Q: What surface does this nanobody cover on its target, an iron-sulfur cluster assembly protein from Chloroflexota?

A: A patch of loops and helices, with a hydrophobic stretch flanked by acidic and basic side chains. The structures and all changes in binding are computed, not measured.

Q: Here are the sequences, each numbered straight through, without antibody numbering.

Target: MVGIEIVLKAKPTLFSKPEIMIDEKRVYDALRTVYDPEFTMDIVELNMVKRVEIEGTRVIVDLVLTTPFCPMAPFIKLKVERAIRQAIPEVTEVVTHVLDEKWDPPDVLGPMEMVYPDFVNAQPLT

Starting nanobody: QVQLVESGGGLVQAGGSLRLSCAASGRTDDGTLVGWFRQAPGKEREFVAAIIWIVDLTYYADSVKGRFTISRDNAKNTVYLQMNSLKPEDTAVYYCAADDLGRGAYSRPEAYNYWGQGTQVTVSS

Any binding benefit from G102Y+R103F+E110Y in CDR3?

A: None; it's a predicted liability. Binder Gly102 starts with a backbone hydrogen bond to target Tyr35, which Arg103 only grazes, while Glu110 has no steady partner. The mutant cannot be placed with confidence. Three new rings may crowd the loop, but the starting design remains the incumbent, the best so far.

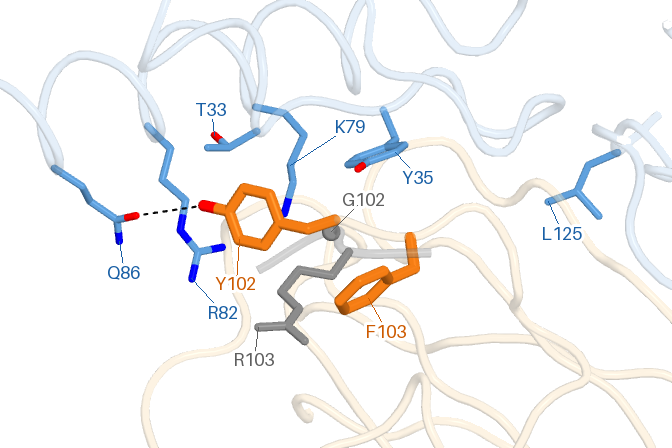
R103F and G102Y near target Tyr35, Lys79 and Arg82, with old side chains gray, new ones orange and target residues blue. Only one of the repeated predictions is pictured each time, with dashes for its possible hydrogen bonds; some don't hold up in repeat predictions, and the text doesn't count them.

Q: Can you tell me whether D99P+Y106N+S107D, also in CDR3, improves or worsens binding?

A: It is predicted to worsen it. In the incumbent, Asp99 forms a salt bridge with target Lys79. Tyr106 bonds backbone to backbone with target Pro37 and rests against Glu38 and Asp118, which Ser107 brushes. No reliable pose emerges, perhaps because a charge pair and a ring go while an acid arrives beside another acid.

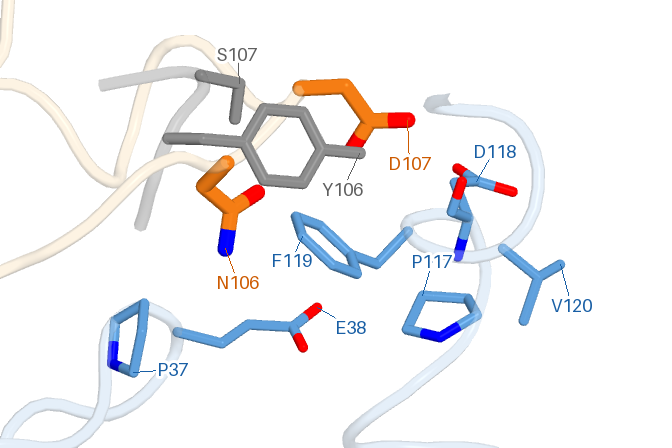
Y106N and S107D with target Pro37, Glu38 and Asp118.

Q: Does G104A+Y106F tend to improve or spoil binding?

A: It tends to spoil it in the model. Binder Gly104 lightly touches target Tyr35, Pro37 and Phe39. Merely adding a methyl there and removing Tyr106's hydroxyl leaves the pose uncertain, suggesting that this part of CDR3 has little tolerance.

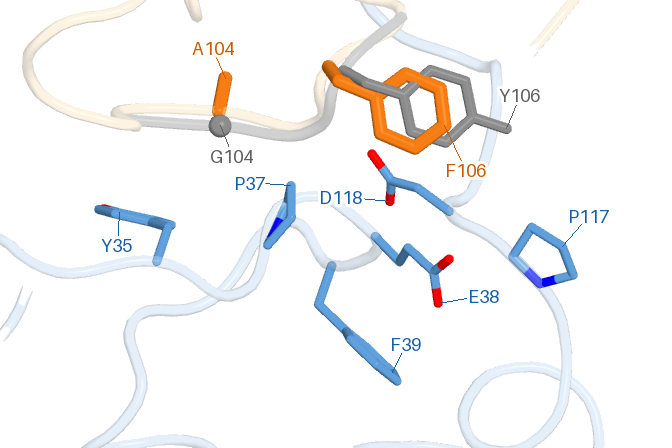
Y106F and G104A, overlaid on the earlier pose, near target Tyr35, Pro37 and Asp118.

Q: Any benefit from D99A+G102N+Y106S?

A: No, predicted binding drops, and the docking is unclear. Alanine cannot pair with target Lys79, serine lacks the ring that lies against Glu38 and Asp118, and asparagine may disturb the backbone meeting Tyr35. Any of these could be responsible.

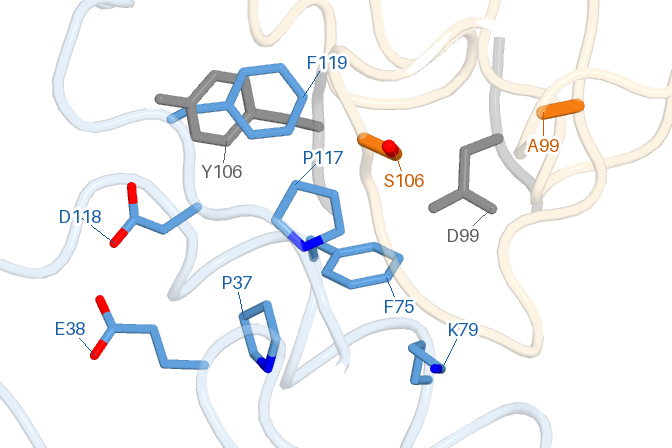
Y106S and D99A with target Glu38, Lys79 and Asp118.

Q: Does D29H+R108L improve or worsen binding?

A: Neither; the prediction looks neutral. In CDR1, Asp29's salt bridge with target Arg82 disappears, and histidine finds no steady partner. In CDR3, Leu108 only skims target Thr40, where arginine packed. Binder Asp100 now pairs with Arg82 and Leu101 meets target Gln86, which may compensate. The incumbent stays.

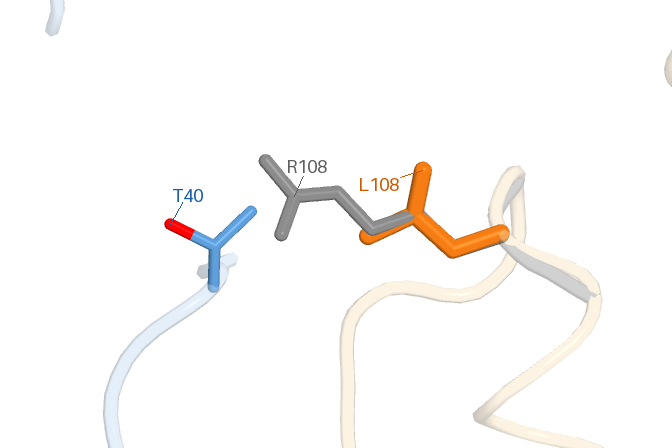
R108L beside target Thr40, with the old binder overlaid on the new pose.

Q: Does D56S+A105R tend to improve or spoil binding?

A: It tends to improve it in the model. In CDR3, Ala105 simply rested on target Phe39. Arg105 forms a salt bridge with Asp118, hydrogen-bonds to the backbones of Glu38 and Phe39, and packs against Glu38 and Thr40. A long, positive side chain plausibly suits this acidic area. In CDR2, Ser56 meets target Leu125, whereas aspartate had no steady contact. Binder Ile51 and Trp53 also reach Leu125, and Val55 gains target Met72. Either mutation may contribute, and both enter the new incumbent.

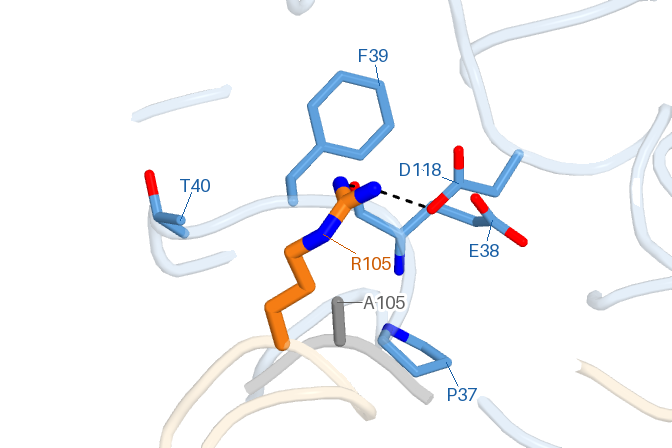
A105R among target Glu38, Phe39, Thr40 and Asp118.

Q: Any benefit from adding L33M+L57R+N113D?

A: Yes, a large predicted benefit. In CDR2, Leu57 lay against target Met72 and Ala122. Arg57 packs on Pro71 and Met72 and forms a salt bridge with Glu38, so its hydrocarbon stem and charged tip both seem useful. In CDR1, Met33 touches target Pro37, where leucine touched Phe75. CDR3 position 113 has no steady contact either way. Binder Ile52 loses its packing on Met72, and Arg105 its packing on Glu38. The new bridge is a likely contributor, though it isn't tested alone. All three mutations carry forward.

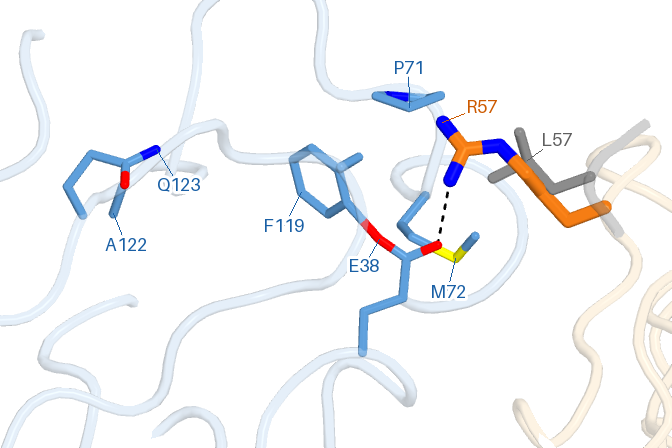
L57R with target Glu38, Pro71 and Met72.

Q: Does G31L+R105Y+Y106F improve or worsen binding?

A: It greatly worsens predicted binding. The incumbent's Gly31, in CDR1, hydrogen-bonds through its backbone to target Lys79, while Arg105 and Tyr106 both engage Asp118. The mutant has no dependable pose. Removing both the charge and the hydroxyl facing that aspartate is one possible cause.

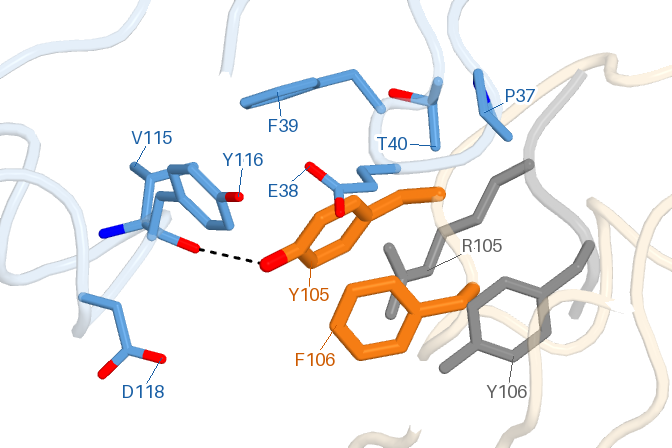
R105Y and Y106F near target Pro37, Glu38 and Asp118.

Q: Does D29N+D99N+R103F tend to improve or spoil binding?

A: It is expected to spoil it badly. The two binder aspartates pair with target Arg82 and Lys79, and asparagine keeps their size without their charge. Arg103 only brushes target Thr33, Tyr35 and Gln86. With the placement unresolved, lost charge pairing is just an inference, especially as the earlier design containing D29H holds level.

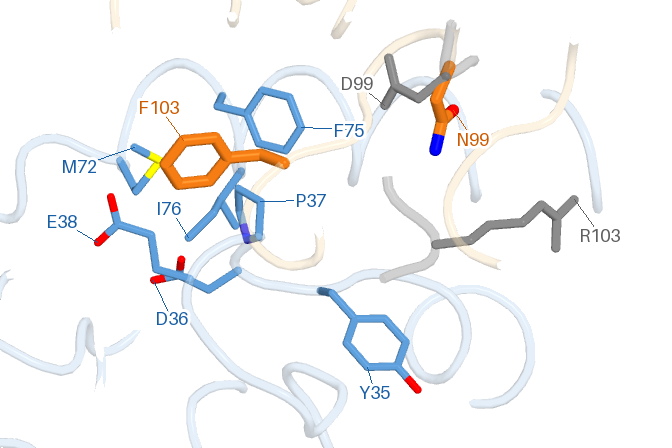
R103F and D99N, overlaid on the earlier pose, with target Tyr35, Pro37 and Phe75.

Q: Any benefit from G31S+R57K+G104F?

A: None; it's a severe predicted liability, with no trustworthy pose. Lysine keeps Arg57's charge but may not match its fit to target Glu38. Alternatively, the glycines beside target Lys79 and Pro37 may have no room for side chains.

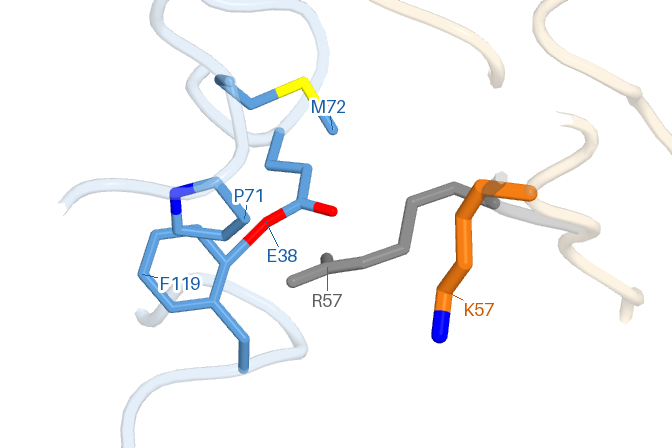
R57K, overlaid on the earlier pose, near target Glu38, Pro71 and Met72.

Q: Does R57F+G102W+R103Y improve or worsen binding?

A: It worsens it sharply in the prediction. Phenylalanine cannot form Arg57's salt bridge with target Glu38, and two bulky rings enter CDR3 where it meets Tyr35. The model settles on no clear arrangement, so crowding remains a guess.

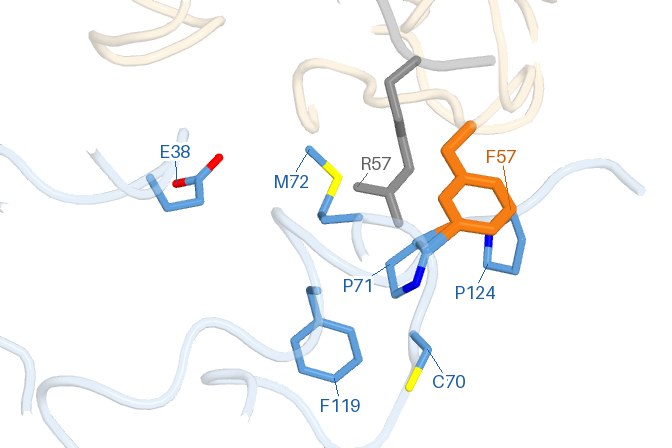
R57F beside target Glu38, Pro71 and Met72.

Q: Does T32Y+Y106R tend to improve or spoil binding?

A: It tends to spoil it heavily, as modelled. Thr32 in CDR1 only grazes target Lys79. Arginine might seem suited to target Glu38 and Asp118, yet the pose becomes doubtful. Tyr106's flat ring and hydroxyl may fit better, though Tyr32 could also be the cause.

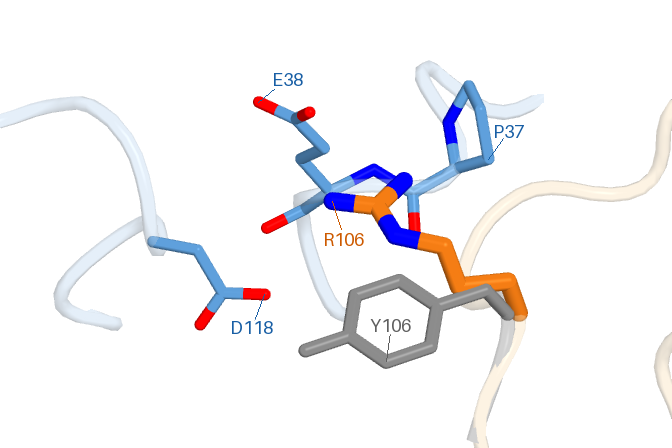
Y106R, overlaid on the earlier pose, with target Pro37, Glu38 and Asp118.

Q: Any benefit from T32G+V55I?

A: No, it's a predicted liability. In CDR2, Ile55 keeps valine's contacts with target Met72 and Pro74 and adds Pro71. Gly32 faintly touches Phe75 as well as Lys79. These contacts don't explain the decline.

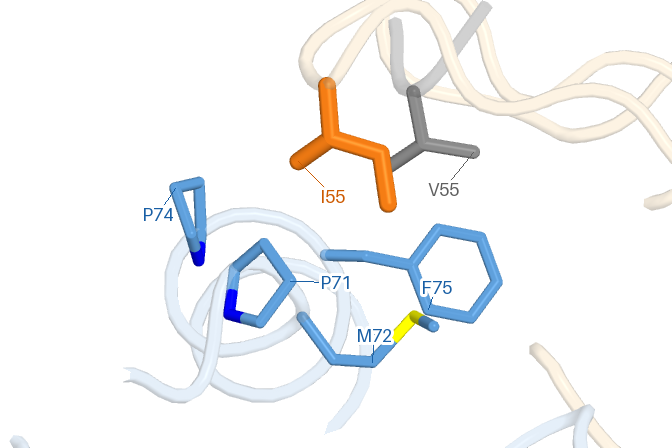
V55I against target Pro71, Met72 and Pro74.

Q: Does L101R+R105Y in CDR3 improve or worsen binding?

A: Predicted binding is far worse, and the position of the nanobody is uncertain. Leu101 packs against target Arg82 and Gln86, where another positive charge could be repelled. Tyr105 also cannot supply arginine's salt bridge to target Asp118.

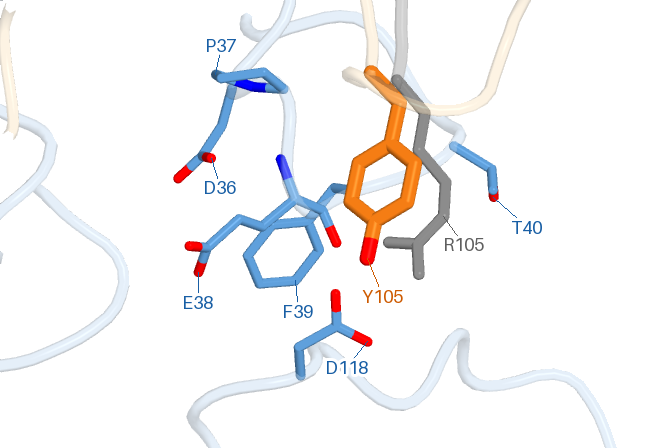
R105Y, overlaid on the earlier pose, near target Glu38, Phe39 and Asp118.

Q: Does R103L+Y106R tend to improve or spoil binding?

A: It is predicted to spoil it severely, with no convincing pose. Tyr106's ring and hydrogen bond to target Asp118 are again given up. Arg103 makes only light contact, but every design replacing it fares worse, so it might help shape CDR3.

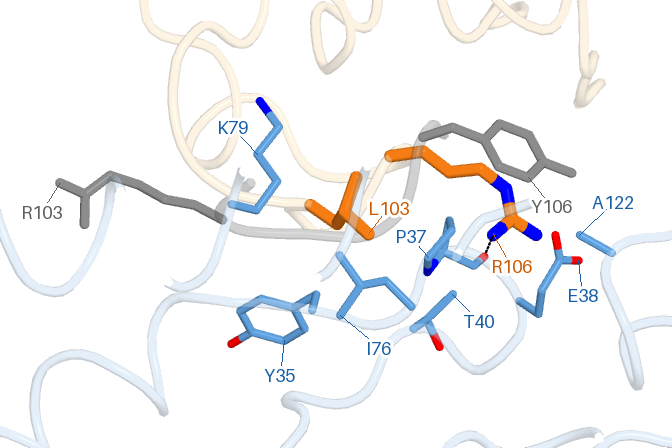
Y106R and R103L with target Tyr35, Pro37 and Glu38.

Q: Which design comes out best?

A: The one carrying L33M+D56S+L57R+A105R+N113D. Its predicted binding is far better than the start's, with moderate confidence in the interface.

Final sequence: QVQLVESGGGLVQAGGSLRLSCAASGRTDDGTMVGWFRQAPGKEREFVAAIIWIVSRTYYADSVKGRFTISRDNAKNTVYLQMNSLKPEDTAVYYCAADDLGRGRYSRPEAYDYWGQGTQVTVSS

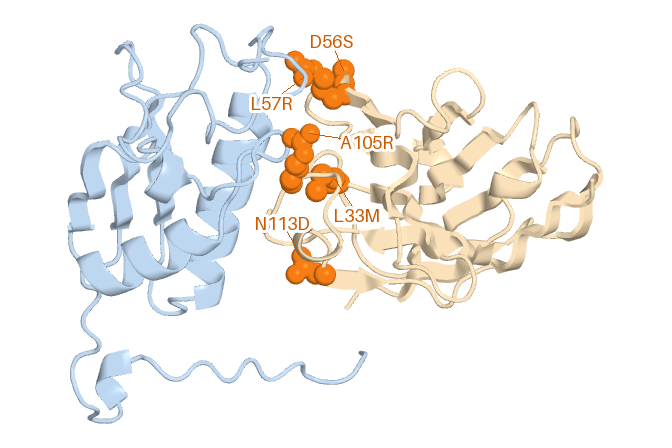
The final complex, target pale blue and binder pale orange, with mutated side chains as orange spheres.

Q: What does this target want from a binder?

A: The predictions favor nonpolar Met33, Ile52, Ile54 and Val55 over the target's Pro37, Met72, Pro74 and Phe75. They favor Arg57 and Tyr59 facing target Glu38, and Arg105 and Tyr106 facing Asp118. On the basic side, binder Asp99 pairs with Lys79, Leu101 packs on Arg82 and Gln86, and Asp29 pairs with Arg82, though it looks more dispensable.

They disfavor enlarging binder Gly31, Gly102 or Gly104, neutralizing Asp99, or replacing Arg57, Arg103, Arg105 or Tyr106. Since these mutations all come in combinations, each individual preference remains an inference.